# Mutating an antibody Fv against thiamine diphosphokinase

A tryptophan on a beta strand marks this site on thiamine diphosphokinase from Fusobacteriaceae, beside a helix and its neighbouring loops. The binder is an antibody Fv, with heavy chain (HC) and light chain (LC) each numbered sequentially. All structures and outcomes here are computed, and none is confirmed by experiment.

Target: MMTKAFIFLNGDFPDCKDFYSNLNINTEHLFCADGGAKKALELNYIPKEVWGDFDSLDQISLDLLKSNNVTIKKFNKDKDFTDGELLISYVTSLNYDEIYIIGGLGGRIDHMLTNINLIFKYKNIIFIDRSEKLFLVTSNFILKNNLNKRISFIPFSDTIENLTLEGFFYPLKNHTLKRGDSTCLSNIITSEEAFISFSSGKLLGALSLD

Starting Fv: VH: QVQLQESGAELVRPGASVKLSCKASGYTFILYLMNWVKQRPGQGLEWIGNIFPGAGLTNYNQKFKDKATLTVDKSSNTAYIQLSSPTSEDSAVYYCTRQDSFDDYWGQGTTLTVSA VL: DIQLTQSPALMSASPGEKVTMTCSASSSVNRMYWYQQKPRSSPKPWIYLTSNLASGVPARFSGSGSGTSYSLTISSMEAEDAATYYCQQLSLGRWTFGGGTKLELK

Predicted starting complex, target first:
């Protein structure tokens, strides 16, 4: 029923087999950057599409992709946009309900911070690794089936106005959260359905998977 | 401010190829699909197809696969639709539109008239 | 491809009446979009993600539904609401429009 896409970027990939099997990756909807394609092949996934310049992808990987009729796309280099962002923007334009991005967290901090900001540009993308799941918190948002998990709410605007948290160990009602405040770090979900609302602002959710 | 500015009305003879344009402004052109929609007089909306300007990748409605060709000029932020061998059935308003799950922008439409 | 069937094709309503029109999908979809179109104008985004009103849409409009059945409702008809309304789905980068419901002022 819900349509999901999966993107393997070029960053750090969890090495735990259960992580990938628990995502139930449908390879008909798996899109990879160059480094992500190598990881997909190591996991015995044949991706739908691979995007990049392919100067650094080894010949064995290229041959395997071609023998499996994988669509291979090359961007002309664009100084203002990475191959990763171009891939994310394309997949987002196909209107999947959710887009899981693996290999976008960790590694160089500057790349990770750049990637995280894309959540506010491409609102249905979800960055995930072994430790955390990062996503956009919309102005009326419901968290389901995450009882007892740790969650942080991080402002990416000067303020979050009228923030209300229901179903959390540290609830809030009509609170103004300011950028730089740590007030909403390390909360705990205490209900099967937990509710978040606010009237204005840009809010990031960071759900711990530990 | 996002704007999609379409070319002006066209009058063509049957069989004479025609190319309509849609100039985009107010957003990063190469990052978003551009879609084209046809509406015949008194009729509903038909999706023709789309193009991703960052890679020139196209998807077509099968009905229009042999009729329409979608292209872009990245340097001028302009999308094009070319109609081959127009007939009276191609007389319609043609819209360009940029839509995703959250954002939705339409051009003003270009009227194409194919007459004897 | 998913086909969308709108009902009724044509309807009229007096000022103040509640108006409901439907959009049926040939297979289950997760979301529906709605457009308002007046003569000689481009379609205007009206409802997105099934139930969210586009910018500038009056609060008397609402959208609802799930699966194969979706609706647009006007709680109290006003003269400016006379228009043709189209539903749309856009899953996986392939778009389908309904045939439209023409709403006239009685």
């Amino acid at each position: 029923m819900m349509t999901k896409a999966f993107i393997f970027l070029n960053g750090d990939f969890p090495d735990c087999k259960d992580f990938y099997s628990n995502l139930n990756i449908n390879t008909e909807h798996l899109f990879c950057a160059d480094g992500g394609a190598k990881k997909a092949l190591e996991l015995n996934y044949i991706p739908k599409e691979v995007w990049g310049d392919f100067d650094s992808l080894d010949q064995i990987s290229l041959d395997l992709l071609k023998s499996n009729n994988v669509t291979i796309k090359k961007f002309n280099k664009d100084k203002d946009f990475t191959d990763g962002e171009l891939l994310i923007s394309y997949v987002t334009s196909l209107n999947y309900d959710e887009i899981y991005i693996i290999g976008g967290l960790g590694g160089r901090i500057d790349h990770m911070l750049t990637n995280i900001n894309l959540i506010f540009k491409y609102k249905n993308i979800i960055f995930i690794d072994r430790s955390e799941k990062l996503f956009l918190v919309t102005s009326n948002f419901i968290l389901k089936n995450n009882l007892n998990k740790r969650i942080s709410f991080i402002p990416f605007s000067d303020t979050i106005e009228n923030l209300t948290l229901e179903g959390f160990f540290y609830p809030l009602k009509n609170h103004t959260l300011k950028r730089g405040d740590s007030t909403c770090l390390s909360n705990i979900i205490t209900s099967e359905e937990a509710f978040i609302s606010f009237s204005s602002g840009k809010l990031l959710g960071a759900l711990s998977l530990d | 401010q996002v704007q999609l500015q379409e070319s002006g009305a066209e009058l063509v003879r049957p069989g004479a190829s025609v190319k309509l344009s849609c100039k985009a402004s107010g957003y990063t052109f190469i990052l978003y699909l551009m879609n084209w929609v046809k509406q015949r007089p008194g009729q509903g909306l038909e999706w023709i197809g789309n193009i991703f300007p960052g890679a020139g990748l196209t998807n077509y409605n099968q009905k229009f696969k042999d009729k329409a060709t979608l292209t872009v000029d990245k340097s001028s932020n302009t999308a094009y639709i070319q109609l081959s061998s127009p007939t009276s059935e191609d007389s319609a308003v043609y819209y360009c539109t940029r839509q995703d799950s959250f954002d939705d922008y339409w051009g003003q439409g270009t009227t194409l008239t194919v007459s004897a | 491809d998913i086909q969308l069937t709108q009902s009724p094709a044509l309807m009229s309503a007096s000022p103040g009446e509640k108006v409901t029109m439907t959009c049926s999908a040939s297979s289950s979809v997760n979301r529906m979009y709605w457009y308002q179109q007046k003569p000689r104008s481009s379609p205007k985004p009206w409802i997105y993600l099934t139930s969210n009103l586009a910018s500038g849409v009056p609060a008397r409009f609402s959208g609802s539904g799930s699966g194969t059945s979706y609706s647009l409702t006007i709680s109290s008809m006003e003269a400016e609401d006379a228009a043709t309304y189209y539903c749309q789905q856009l899953s996986l980068g392939r778009w389908t429009f309904g045939g439209g419901t023409k709403l006239e002022l009685k």

Each variant is built on the reference, the best design so far, and compared with it.

## 1. HC 55, LC 28 and LC 31

With A to G at HC position 55, S to N at LC 28 and R to I at LC 31, the Fv is predicted to bind far worse. In the reference, HC A55 rests against target W51 and F75, LC S28 grazes target M1, and LC R31 forms a salt bridge with target D97. The variant has no reliable pose. Removing a packing methyl and a charge partner could both matter, but their effects cannot be separated.

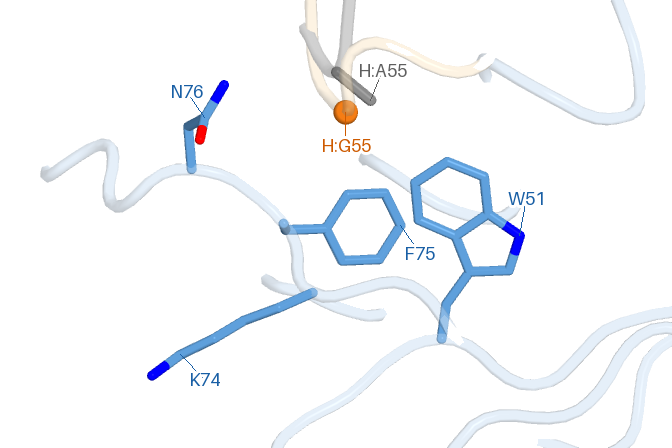
HC A to G at position 55 near target W51, K74, F75 and N76, with the old side chain gray, the new one orange and target residues blue. Here and below, any dashes link polar atoms that lie close in one sampled model; the text goes by what most predictions agree on, which may be fewer bonds.

## 2. HC 54

G to A at HC position 54 yields a tighter predicted binder. The glycine in this CDR-H2 position only brushes target F75, whereas the alanine hydrogen bonds to target N76 through its backbone. HC F52 also gains packing against target F75, and HC I30 against target D78. Alanine restricts backbone freedom, which may settle the loop against the target. This variant becomes the reference.

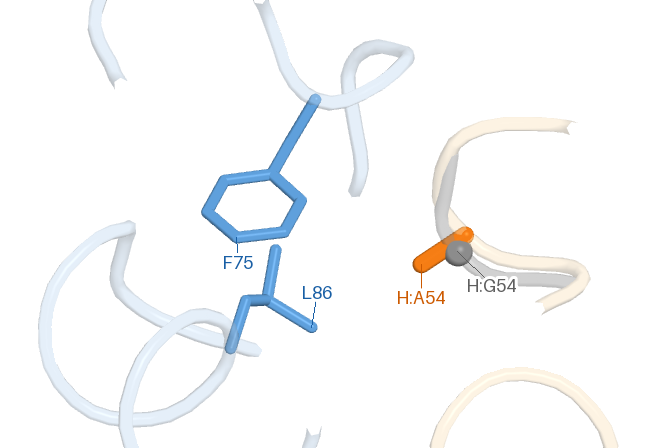
HC G to A at position 54, with target F75 and L86.

## 3. HC 33

The predicted outcome of L to K at HC position 33 is essentially no change. Both side chains lie against S93 on the target helix, so the lysine's hydrocarbon stem appears to stand in for leucine. Elsewhere, LC N30 loses its packing on target M1. The reference stays.

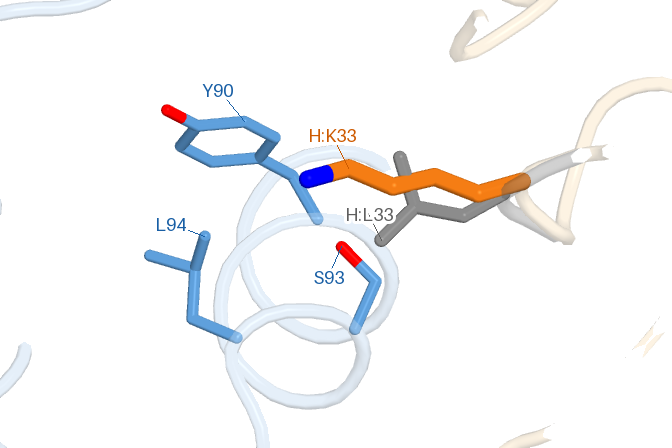
HC L to K at position 33, with target Y90, S93 and L94.

## 4. HC 101, LC 90 and LC 91

A variant with S to F at HC position 101, L to I at LC 90 and S to T at LC 91 is expected to bind about as well as the reference. The phenylalanine in CDR-H3 skims target N95, Y96, D97 and N124 without packing firmly. LC 90 still lies against target N95, and LC 91 still grazes target L94. LC R31 adds a hydrogen bond to target N95, with no net benefit. None of these mutations is kept.

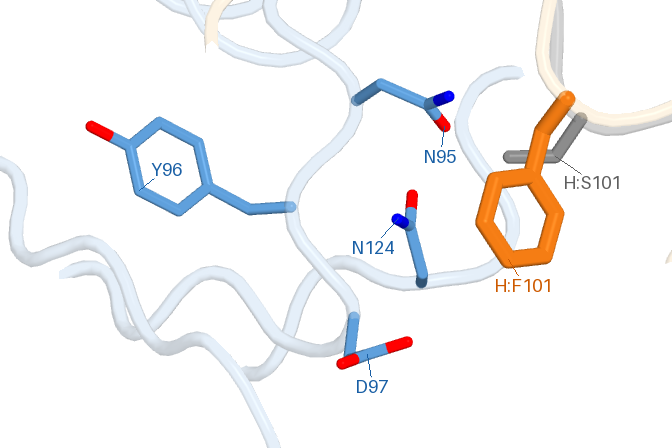
HC S to F at position 101, with target N95, Y96, D97 and N124.

## 5. LC 30 and LC 95

With N to R at LC position 30 and W to S at LC 95, predicted affinity is preserved. The asparagine hydrogen bonds to target D97 and the backbone of target M1. The arginine instead forms a salt bridge with D97 and extends its packing to target M2, plausibly an even trade. LC 95 gives up only a glancing contact with target N95. The reference is unchanged.

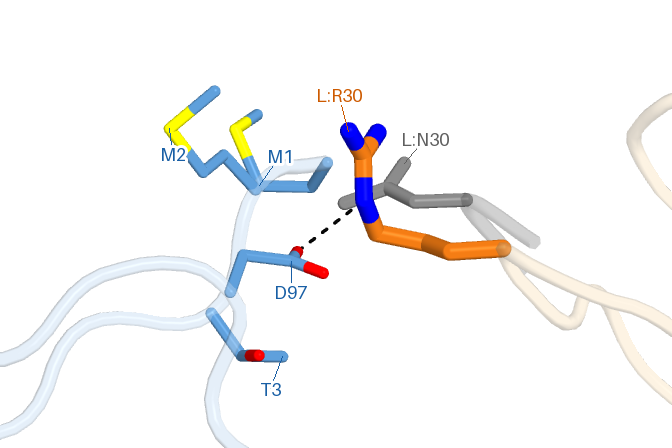
LC N to R at position 30, with target M1, M2, T3 and D97.

## 6. HC 33, LC 90 and LC 91

With L to K at HC position 33, L to R at LC 90 and S to L at LC 91, the modelled hold on the target is much stronger. HC K33 now hydrogen bonds to target S93 as well as packing against it. LC R90 maintains the packing on target N95, and LC L91 lightly touches target M1, T3 and L94. LC N30 shifts from target M1 to hydrogen bond with target T3 and the backbone of N95.

The lysine alone makes no difference in variant 3, so the gain seems to need one or both CDR-L3 mutations, perhaps acting with it to reseat the Fv. All three enter the reference.

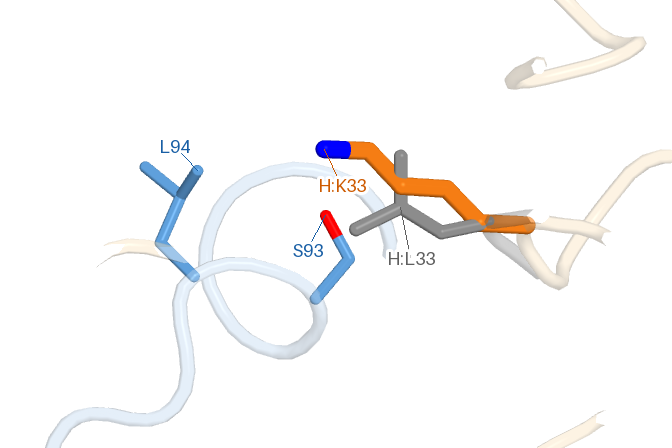
HC L to K at position 33, with target S93 and L94.

## 7. HC 56, LC 29 and LC 93

For G to W at HC position 56, V to S at LC 29 and G to A at LC 93, predicted binding is far worse. In the reference, the first two positions only graze target N76 and M1 respectively, while LC G93 forms a main-chain hydrogen bond with target L94. No dependable pose emerges for the variant. Replacing either glycine could crowd or distort a loop, and serine may support CDR-L1 less well than valine. The set is dropped.

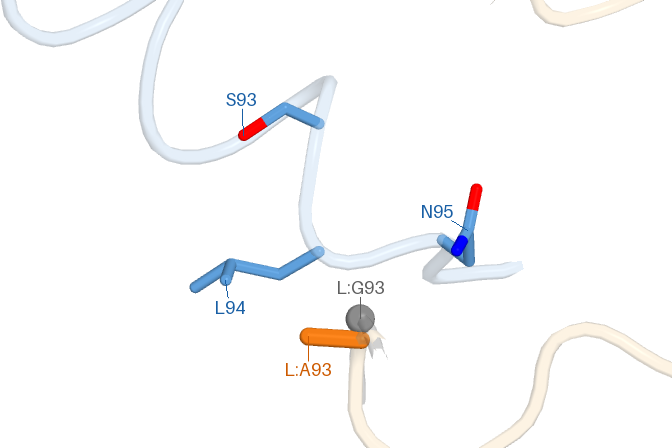
LC G to A at position 93, with target S93, L94 and N95.

## 8. HC 55 and HC 57

A to I at HC position 55, together with L to E at HC 57, gives a tighter binder in the prediction. Isoleucine extends the alanine's packing on target W51 to K73. Glutamate gives up the leucine's contact with W51, but forms a salt bridge with target K73 and a hydrogen bond to target Y90.

HC F52 picks up target W51, HC L31 target L86, and HC K33 target Y90. Some gains from variant 2 disappear, including the bond between the backbones of HC A54 and target N76. The pair seems to suit a patch of aromatic rings bordered by a positive charge, and both mutations are carried forward.

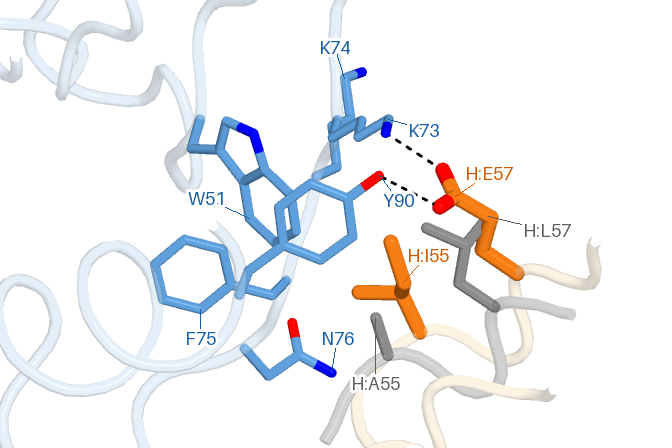
HC A to I at position 55 and L to E at position 57, with target W51, K73, K74, F75, N76 and Y90.

## 9. LC 28, LC 91 and LC 92

The computed effect of S to G at LC position 28 and L to I at both LC 91 and LC 92 is a loss of binding. Positions 28 and 91 lose faint contacts with target M1 and T3 respectively. LC 92 keeps its main-chain hydrogen bond with target L94 but no longer packs against target Y96. Isoleucine branches closer to the backbone and may miss a ring that leucine reaches, although this mutation is not tested alone. The reference stands.

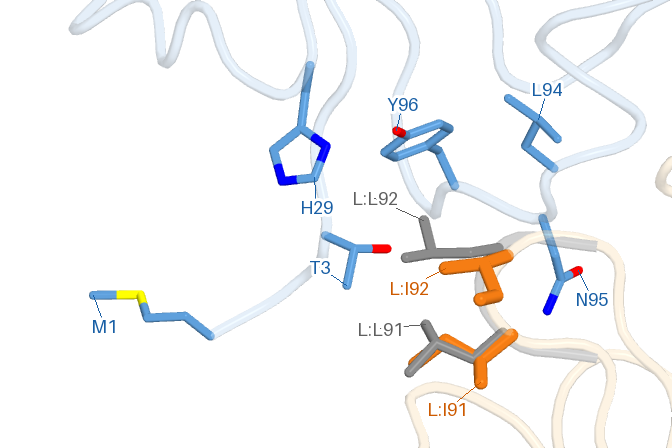
LC L to I at positions 91 and 92, with target M1, T3, H29, L94, N95 and Y96.

## 10. HC 31

The variant with L to I at HC position 31 and the reference are predicted to bind about equally. Both residues pack against target F81, E85 and L86 and hydrogen bond to target S89 through the backbone. This surface appears to accept either branching pattern. HC Y32 gains a hydrogen bond to target Y122 without shifting the result, and leucine is retained.

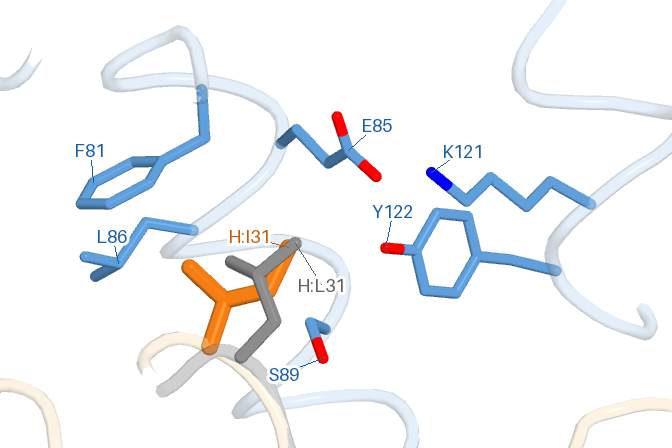
HC L to I at position 31, with target F81, E85, L86, S89, K121 and Y122.

## 11. HC 31, HC 55 and LC 92

Where L to D at HC position 31, I to L at HC 55 and L to I at LC 92 are combined, predicted affinity falls steeply. The model cannot place this variant with confidence. In the reference pose, the aspartate would face hydrophobic F81 and L86 and like-charged E85 on the target, making it a likely contributor. The other mutations may disturb packing on target W51, K73 and Y96. None is adopted.

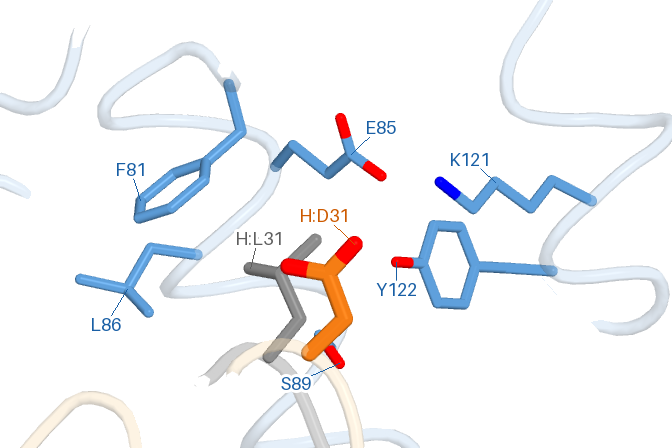
HC L to D at position 31, overlaid on the reference pose, with target F81, E85, L86, S89, K121 and Y122.

## 12. HC 30, HC 32 and HC 99

With I to L at HC position 30, Y to R at HC 32 and Q to D at HC 99, the modelled grip is about the same. HC 30 still rests on target F81. The arginine packs against and hydrogen bonds to target Y122, which the tyrosine only brushes. However, HC 99 loses its hydrogen bond to target N95, and HC L31 its bond to target S89. Gains and losses may cancel, and the reference stays.

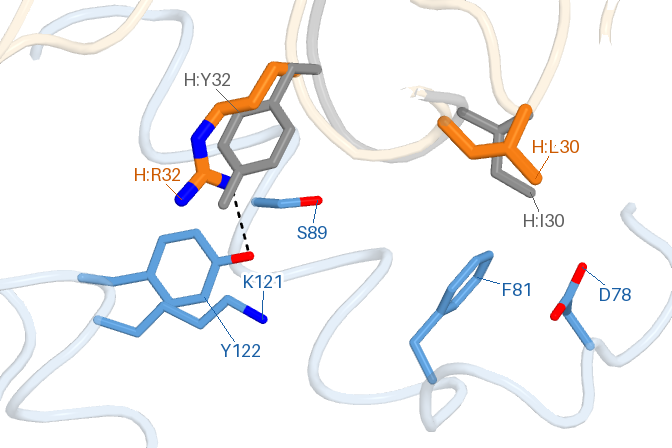
HC Y to R at position 32 and I to L at position 30, with target D78, F81, S89, K121 and Y122.

## 13. HC 31, HC 55 and LC 31

With L to F at HC position 31, I to Y at HC 55 and R to Y at LC 31, the interface is predicted to be far weaker. HC F31 keeps the leucine's contacts. HC Y55 adds packing on target K74 and L86 and a hydrogen bond to the K74 backbone. LC Y31, however, loses the salt bridge with target D97, and LC N30 lets go of target T3. HC E57 also comes close to like-charged target E49. These electrostatic costs may outweigh the added packing, and the mutations are discarded.

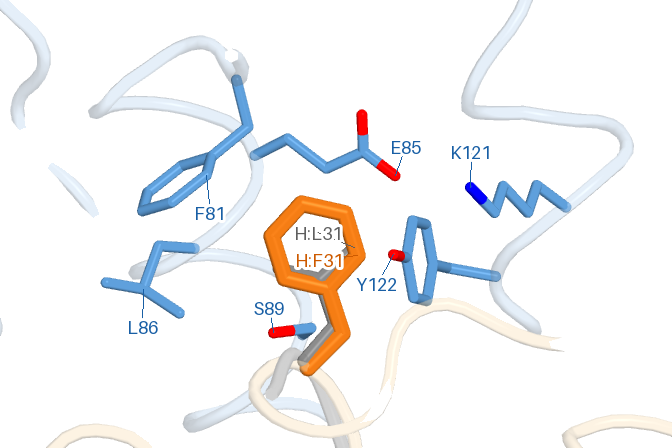
HC L to F at position 31, with target F81, E85, L86, S89, K121 and Y122.

## 14. HC 30

I to F at HC position 30 yields a binder predicted to match the reference. The ring packs against target F81, as isoleucine does, and finds no further partner. A hydrophobic side chain seems sufficient here, and isoleucine stays.

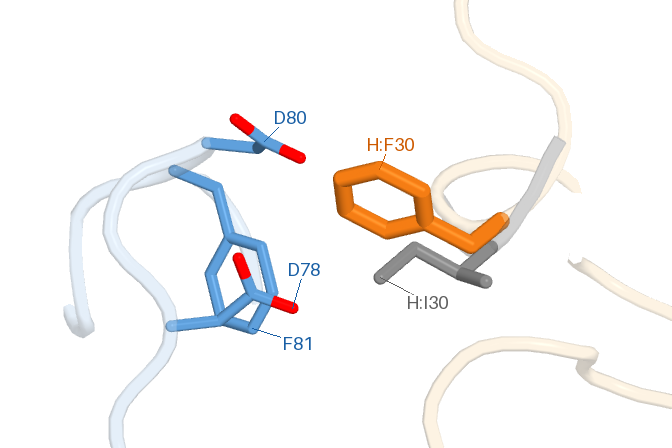
HC I to F at position 30, with target D78, D80 and F81.

## The resulting design

Variant 8 is the best overall, with a confidently modelled interface and far better predicted binding than the start. Its HC carries L to K at 33, G to A at 54, A to I at 55 and L to E at 57. Its LC carries L to R at 90 and S to L at 91.

Final Fv: VH: QVQLQESGAELVRPGASVKLSCKASGYTFILYKMNWVKQRPGQGLEWIGNIFPAIGETNYNQKFKDKATLTVDKSSNTAYIQLSSPTSEDSAVYYCTRQDSFDDYWGQGTTLTVSA VL: DIQLTQSPALMSASPGEKVTMTCSASSSVNRMYWYQQKPRSSPKPWIYLTSNLASGVPARFSGSGSGTSYSLTISSMEAEDAATYYCQQRLLGRWTFGGGTKLELK

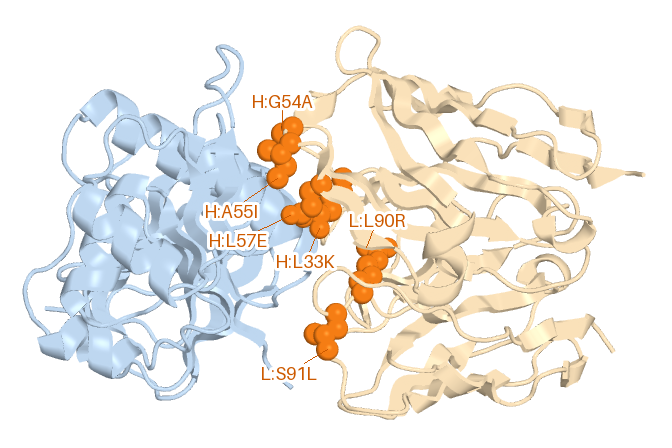
The final complex, with the target pale blue, the binder pale orange and side chains that differ from the start as orange spheres.

## What this target wants

On the HC, the predictions favor hydrophobic residues against target F81 and L86: I, L or F at position 30, and L or I at 31. They favor A at 54, and I at 55 paired with E at 57, which join F52 to engage target W51, K73 and Y90. HC K33 bonds to target S93, but its benefit, if any, appears only alongside LC R90 and L91.

On the LC, they favor R31 opposite target D97, N or R at 30, and L92 with G93 to pair with the backbone of target L94 and cover Y96.

The mutations to avoid are an acid at HC 31, loss of the positive charge at LC 31, isoleucine at LC 92, and replacement of the glycines at HC 56 and LC 93. G, L and Y at HC 55 also occur only in variants with poorer predicted binding. Each of these warnings comes from combined mutations, so none is established on its own.